# A nanobody against a Burkholderiaceae surface antigen domain

The nanobody covers a surface made of a helix, neighbouring strands and an irregular stretch that precedes the helix. Its target is a surface antigen domain-containing protein from Burkholderiaceae.

Target sequence: MLPRPSDPTASPVRPALRAAVTGALGAALLFAAAAPAQAYFDNYLSGTIIGTLNDKEGASLAKSVRTALNDTADGKTVEWTFPAAGRRQQIDGTITPIESKTDKGQPCRRLKSDLKRGSAEEHWSGWFCKQSNGQWKSRQVAD

Starting nanobody: EVQLVESGGGVVQPGGSLRLSCVASRIISDLGFTAWYRQTPGNQRDWLATIFADGLEFYADSVKGRFTVSRDNAKNTVYLQMNSLRPEDTALYYCRDFGDYYWGQGTLVTVSS

Modelled complex:
Amino acid sequence: MLPRPSDPTASPVRPALRAAVTGALGAALLFAAAAPAQAYFDNYLSGTIIGTLNDKEGASLAKSVRTALNDTADGKTVEWTFPAAGRRQQIDGTITPIESKTDKGQPCRRLKSDLKRGSAEEHWSGWFCKQSNGQWKSRQVAD
Amino acid sequence: EVQLVESGGGVVQPGGSLRLSCVASRIISDLGFTAWYRQTPGNQRDWLATIFADGLEFYADSVKGRFTVSRDNAKNTVYLQMNSLRPEDTALYYCRDFGDYYWGQGTLVTVSS
Repeated sequence: MLPRPSDPTASPVRPALRAAVTGALGAALLFAAAAPAQAYFDNYLSGTIIGTLNDKEGASLAKSVRTALNDTADGKTVEWTFPAAGRRQQIDGTITPIESKTDKGQPCRRLKSDLKRGSAEEHWSGWFCKQSNGQWKSRQVAD
Repeated sequence: EVQLVESGGGVVQPGGSLRLSCVASRIISDLGFTAWYRQTPGNQRDWLATIFADGLEFYADSVKGRFTVSRDNAKNTVYLQMNSLRPEDTALYYCRDFGDYYWGQGTLVTVSS
């Protein structure tokens, strides 16, 4: 068991110096003030909450998505909340299966999701199809 | 500490394909996830796709149907298969694992018109 860098709300310190890509591109830095790196990285991501998740937030979201896919009737909403932790704001979300059909012999479901974190909002939808091993795979499904 | 190295970038014609690789420097937990991003000069990075250790995948609208993320746990590698490439896909491409606060150097994809 080895310590790992935690999410930015728990431990922003990095043991190894890598060129900081998220600072100003030209002046990277060995001299970077130790601004909390994760908060800084998140400010460089365009229009996404999913792209900013840490491991705990992502695992929690994935569990709620699986609840929607496996256990939730079309038109019914799974509400999801990940509580604030340190400097990471609470995430509130909804996940709603909005259509189900068989495609290429697989049960498929289209999910719609709305996420909010602070002032950021993200809306996504997508098709997921159940594989023979029971796992859900994202893929295109013809309308 | 875990380091991820991106590779597989290059120059392709519009309509072409590339497969990018994201290789971990050592074995990482199966409970994590890996995500792909890209950046053009002067712009913020765009999230593209995420794959969880158990195979659940998420895609940004801009790449749905053209890009596919996949994982080979035996090789500690995540792939981004990019098909039907367009000039606007020209960018530096990066991968990140859970808990990593820093970006690597990325791998350059150029789609020449």

Residues are numbered sequentially along each chain, without an antibody numbering scheme. Nothing here is measured: the structures are predicted, and every effect on binding is a computed judgement of the modelled interface.

At the start, the nanobody's CDR2 loop spans the target's helix and strands, while CDR1 and CDR3 meet the beginning of the helix. Framework residues lie along the target from Phe41 to Gly51. Each mutant is built on and compared with the template, meaning the best design so far.

## The CDR2 turn and the CDR3 flank

The first mutation is D54E in CDR2. The binder's Asp54 forms a salt bridge with target Arg66 and a backbone hydrogen bond to Gln135. Computed binding goes down. Glu54 keeps the bridge, but the hydrogen bond disappears and the pose moves. The longer side chain may hold the same charge at a less comfortable distance.

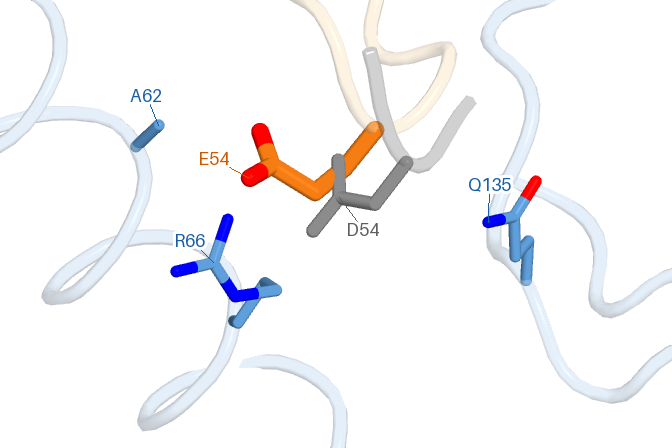
D54E, with the old side chain in gray, the new one in orange, and target Ala62, Arg66 and Gln135 in blue. The close-ups each come from a single predicted structure, whose polar contacts are dashed; only those that persist from model to model count as bonds in the text.

Y101R replaces a CDR3 tyrosine that rests against target Pro5, Gln38 and Phe41. The predicted effect is neutral, and the template stays. Arg101 finds no lasting partner, which suggests that the ring's contacts contribute little in this design.

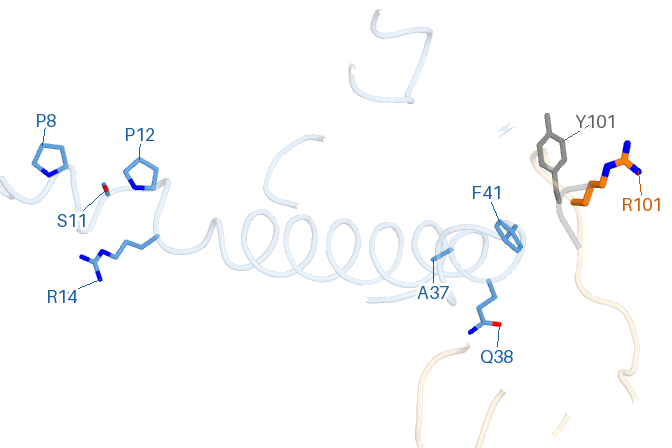
Y101R near target Pro8, Gln38 and Phe41.

G55D adds an acidic side chain in CDR2, where the binder's Gly55 only grazes target Trp136. This mutant is predicted to bind better and becomes the template. Asp55 merely brushes target Gln135, while the binder's Phe33 gains contact with target Ala59. These contacts do not explain much, though the aspartate may suit the nearby basic residues or help shape the turn.

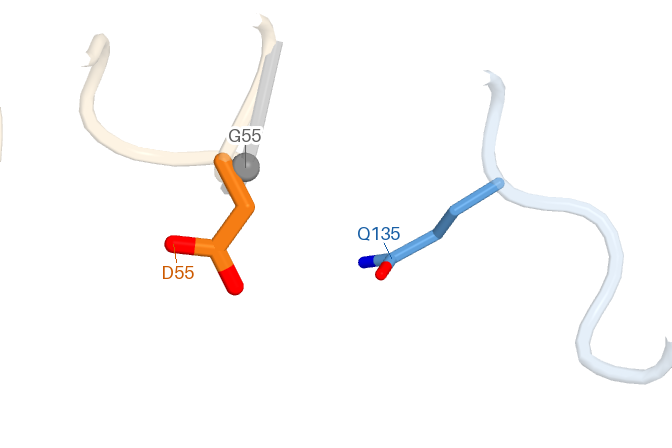
G55D beside target Gln135.

## CDR2 across the helix and strands

L56I changes the shape of a binder leucine nestled against target Ala62, Val65 and Phe128. The mutant is predicted to bind worse. Ile56 keeps Val65 and Phe128 but loses Ala62. Isoleucine branches closer to the backbone, which probably fits this hydrophobic patch less well.

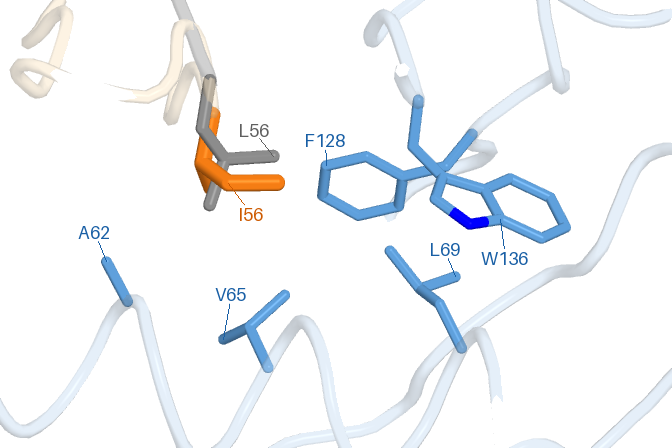
L56I among target Ala62, Val65 and Phe128.

Next is Y59L. The binder's Tyr59 lies against target Ser138 and makes a backbone hydrogen bond to Trp124. Computed binding drops sharply. Leu59 hardly reaches Ser138, and the hydrogen bond is absent. The broad ring may help seat this part of CDR2 on the strands.

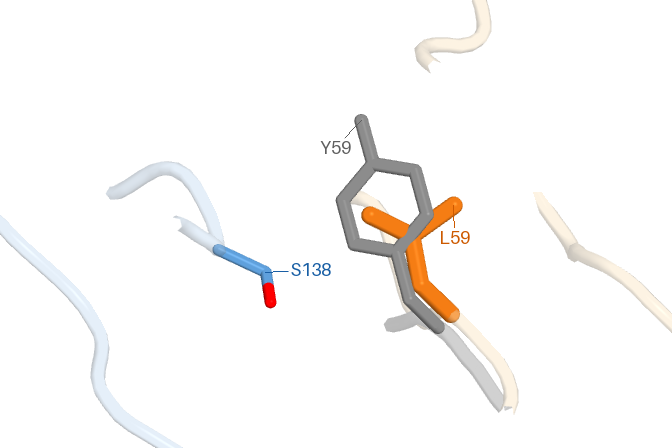
Y59L beside target Ser138.

E57R reverses the charge of the binder's Glu57, the salt-bridge partner of target Lys137. The predicted effect is strongly negative. No reliable pose emerges, so new contacts cannot be described, but putting a positive charge opposite a lysine is a likely cause.

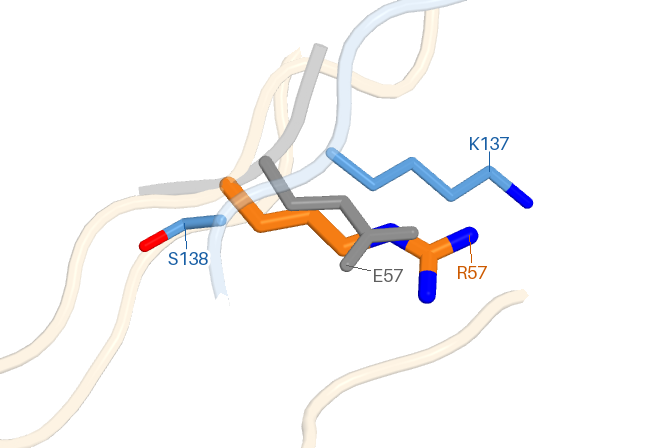
E57R with target Lys137 and Ser138.

## Around the target's Arg66

One mutant combines D54Y, D55L, F58H and Y102F. In the template, Asp54 pairs with target Arg66, Asp55 skims Gln135, Phe58 covers Ile50, Val65 and Trp124, and Tyr102 touches Gln38. It is predicted to bind far worse, and its placement is too uncertain to read contacts from. Removing two acids and making a buried ring more polar could both hurt, but their effects cannot be separated.

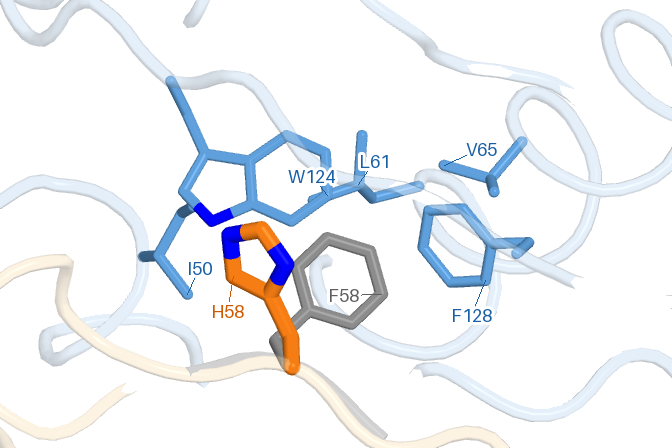
F58H, with the mutant laid onto the earlier design's pose, near target Ile50, Val65 and Trp124.

Another brings together F52Y, D54N, D100Y and Y101S. The binder's Phe52 sits on target Gly58 and Ala62, and Asp54 bridges to Arg66. Asp100 has no stable partner, and Tyr101 lightly touches target residues 39 to 41. Computed binding falls steeply. Tyr52 slides to Ala59 and Ala62, neutral Asn54 makes a backbone hydrogen bond to Lys137, and neither new CDR3 residue engages. The lost salt bridge is one plausible contributor.

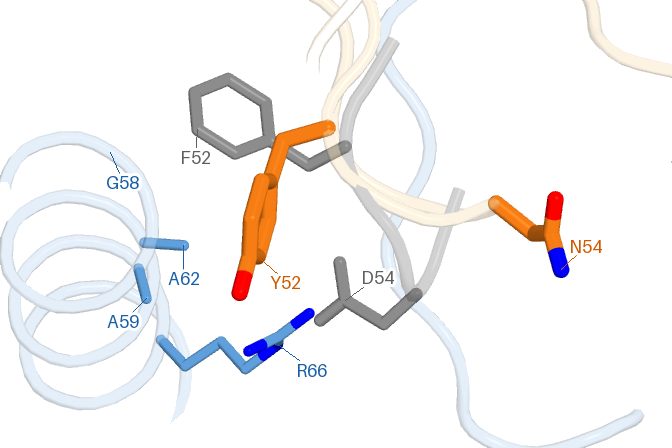
F52Y and D54N with target Gly58, Ala59, Ala62 and Arg66.

F52L, D54G, L56I and F98M also arrive together. They alter the binder's Phe52 on the helix, Asp54 at Arg66, Leu56 on the hydrophobic patch, and Phe98, which lies over target Leu53, Asn54 and Asp55. The predicted effect is again heavily negative. Leu52 still covers the helix, but Gly54 cannot form the bridge, Ile56 loses Ala62, and Met98 retains only Leu53. A backbone hydrogen bond between framework Arg45 and target Tyr44 also goes. L56I was unfavorable alone and may account for part of the decline.

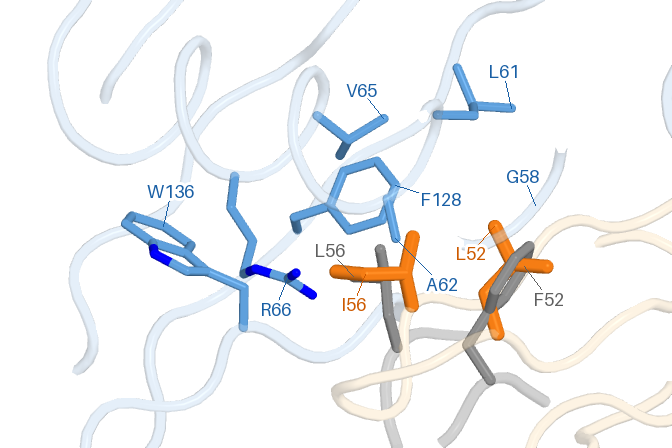
L56I and F52L near target Gly58, Ala62, Val65 and Phe128.

## The beginning of the helix

F98L shrinks the CDR3 ring that covers target Leu53, Asn54 and Asp55. Computed binding goes up, and the mutation joins G55D in the template. Of those partners, Leu98 keeps only Asn54, and the binder's Tyr59 loses its hydrogen bond to Trp124. The contacts do not account for the gain, but a smaller side chain may let the loop settle more easily.

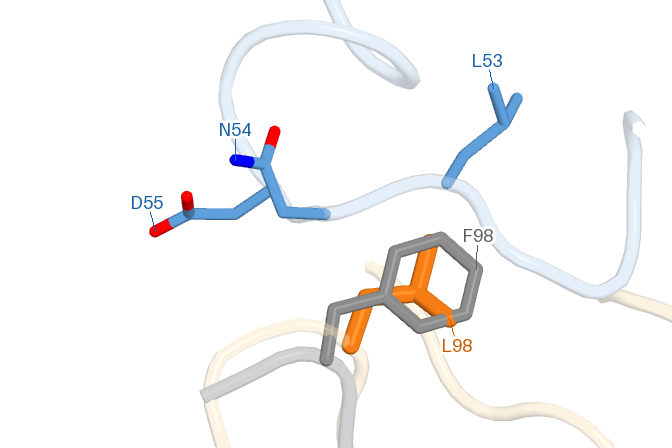
F98L with target Leu53, Asn54 and Asp55.

G99A adds a methyl group to the binder's Gly99, which is just within reach of target Asp55. Predicted binding is essentially unchanged, so the mutation is not kept. Ala99 leans on that aspartate and the hydrogen bond from Tyr59 returns, but neither seems to matter much.

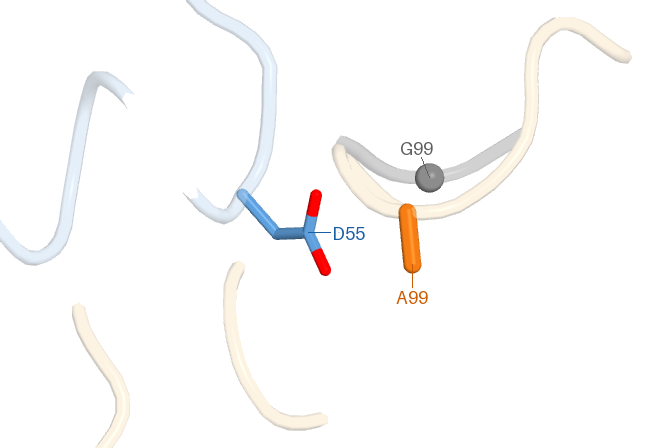
G99A beside target Asp55, with the old binder laid onto the new pose.

The next mutant carries F33Y, F52I, A53N and Y102F. In the template, CDR1 Phe33 contacts target Asp55, Gly58 and Ala59, Phe52 meets Ala62, Ala53 grazes Arg66, and Tyr102 has no steady partner. It is predicted to bind worse. Tyr33 loses Gly58 as Ile52 picks it up, while Asn53 and Phe102 add nothing evident. The salt bridge to Arg66 passes from the binder's Asp54 to its Asp55, and Phe58 leaves target Phe128. This reseating of CDR2 may be the cost.

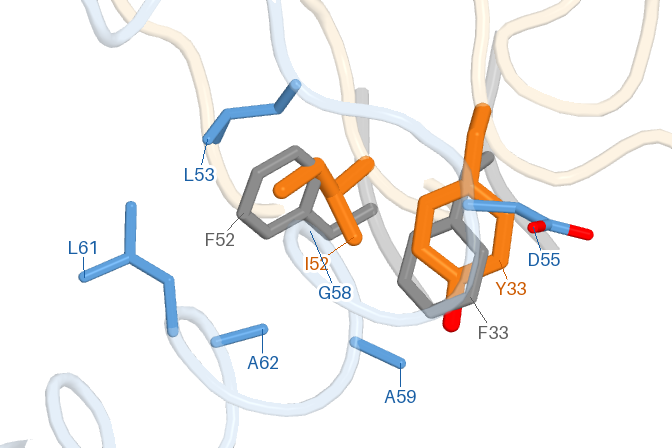
F52I and F33Y along target Asp55, Gly58, Ala59 and Ala62.

G99K puts a positive charge where the binder's glycine skims target Asp55. Computed binding holds about level, and the template stands. Lys99 rests against the aspartate without forming a salt bridge. As with alanine, the position appears to have room for a side chain but little need of one.

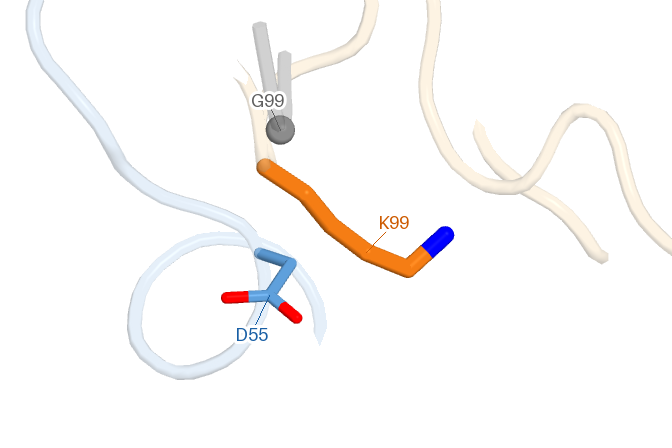
G99K beside target Asp55.

G32T, F33S, F52L and G99K are then combined. The binder's Gly32 has no regular contact, Phe33 lies along the helix from Asp55 to Ala59, Phe52 touches Ala62, and Gly99 is near target Asp55. The predicted effect is positive, and all four enter the template. Thr32 and Ser33 make no steady contact, Leu52 covers Gly58 and Ala62, and Lys99 joins Leu98 against target Asp55. The binder's Arg96 gains a hydrogen bond to the backbone of Leu53. Removing two rings may let the helix sit differently, but no single mutation can be credited, and G99K alone was neutral.

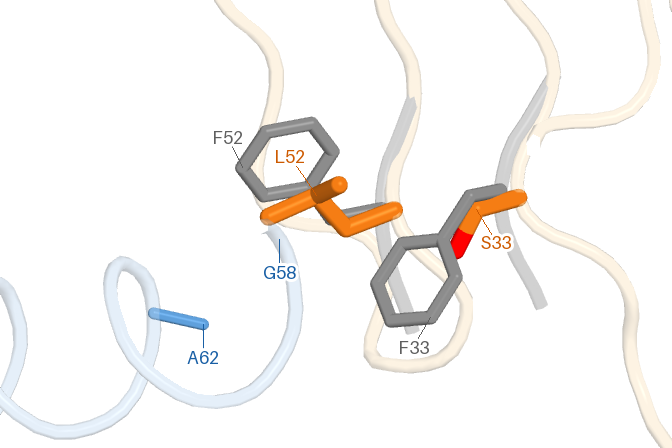
F52L and F33S near target Gly58 and Ala62, with the old binder laid onto the new pose.

## CDR3 and the patch around Phe128

D100P changes a CDR3 aspartate with no stable target contact. Computed binding goes down a long way. Pro100 has no partner either, yet framework Gln44 loses target Ser46, and Arg45 loses both its packing and its backbone hydrogen bond with Tyr44. Proline restricts the backbone, so it probably reshapes CDR3 and disturbs the neighbouring framework.

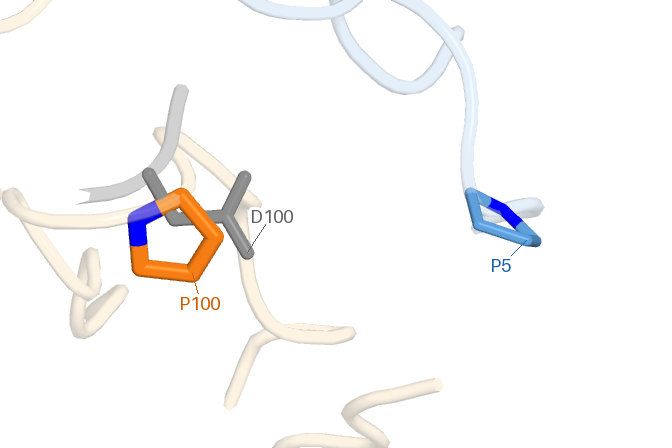
D100P near target Pro5.

D54E, L56W, R96V and Y101L touch both loops. The binder's Asp54 pairs with Arg66, and Leu56 fills the hydrophobic patch. Arg96 hydrogen-bonds to the backbone of target Gly51 and Leu53, while Tyr101 now contacts Asp7, Pro8 and Phe41 and hydrogen-bonds to Asn54. This mutant is predicted to bind much worse. Trp56 spreads across the patch and bonds to the backbone of Trp136, but Glu54 loses the salt bridge, and Val96 and Leu101 reach only Phe41. The lost polar contacts may outweigh the extra packing.

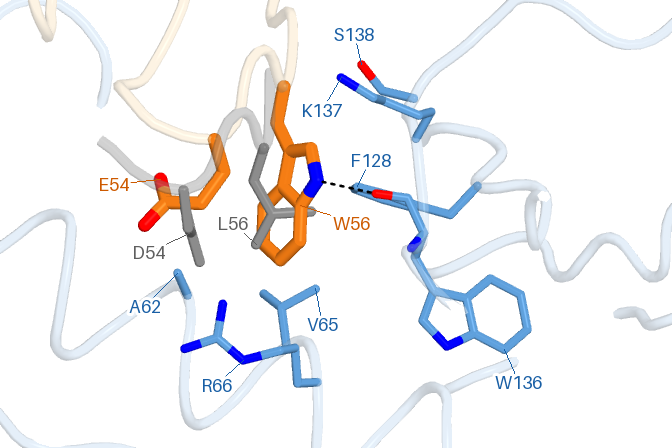
L56W and D54E among target Ala62, Arg66, Phe128 and Trp136.

L56M, F58Y, R96G and Y102F alter the binder's Leu56 on the patch, Phe58 on target Val65 and Trp124, Arg96 at the target backbone, and Tyr102 on Arg4 and Pro5. The predicted effect is large and negative. Met56 keeps leucine's partners, Tyr58 trades Val65 for Ile50, and Gly96 and Phe102 lose steady contact. Framework Gln44 also loses its hydrogen bond to target Asn43, as it did in the previous mutant. Both remove Arg96, which suggests a role for it without isolating one.

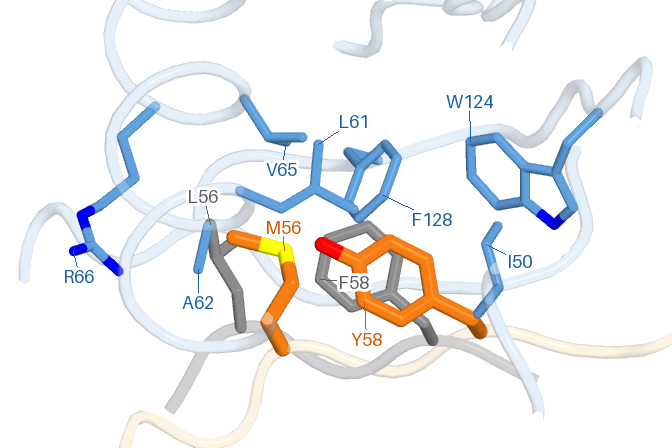
L56M and F58Y near target Ile50, Val65, Trp124 and Phe128.

## The whole interface

The best design carries G32T, F33S, F52L, G55D, F98L and G99K. It is predicted to bind far better than the starting nanobody, with a confidently modelled interface.

Final nanobody: EVQLVESGGGVVQPGGSLRLSCVASRIISDLTSTAWYRQTPGNQRDWLATILADDLEFYADSVKGRFTVSRDNAKNTVYLQMNSLRPEDTALYYCRDLKDYYWGQGTLVTVSS

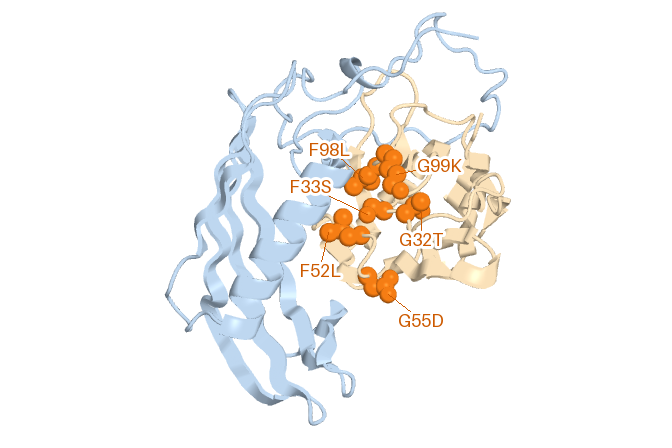
The final complex, with the target in pale blue, the binder in pale orange and the side chains that differ from the start as orange spheres.

In CDR2, the predictions favor a short acid at 54 facing target Arg66, another at 55, and glutamate at 57 facing Lys137. They favor leucine at 56 against Ala62, Val65 and Phe128, and tyrosine at 59 against Ser138. Phe58 stays on Val65 and Trp124, although it was never changed alone.

Along the helix, leucine is preferred to phenylalanine at binder position 98. Leu52 and a small residue at 33 are supported only as part of a combination, and position 99 tolerates alanine or lysine. Arg96 supplies hydrogen bonds to the target backbone. The untested framework residues Tyr37, Gln44, Arg45, Trp47 and Trp103 hold the target's stretch from Phe41 to Gly51.

The predictions argue against a positive charge at 57, isoleucine at 56, leucine at 59 and proline at 100. Every mutant that replaces the binder's Asp54 or Arg96 also fares worse, though mostly with other mutations present. Overall, they favor matched charges and well-fitting side chains over added bulk.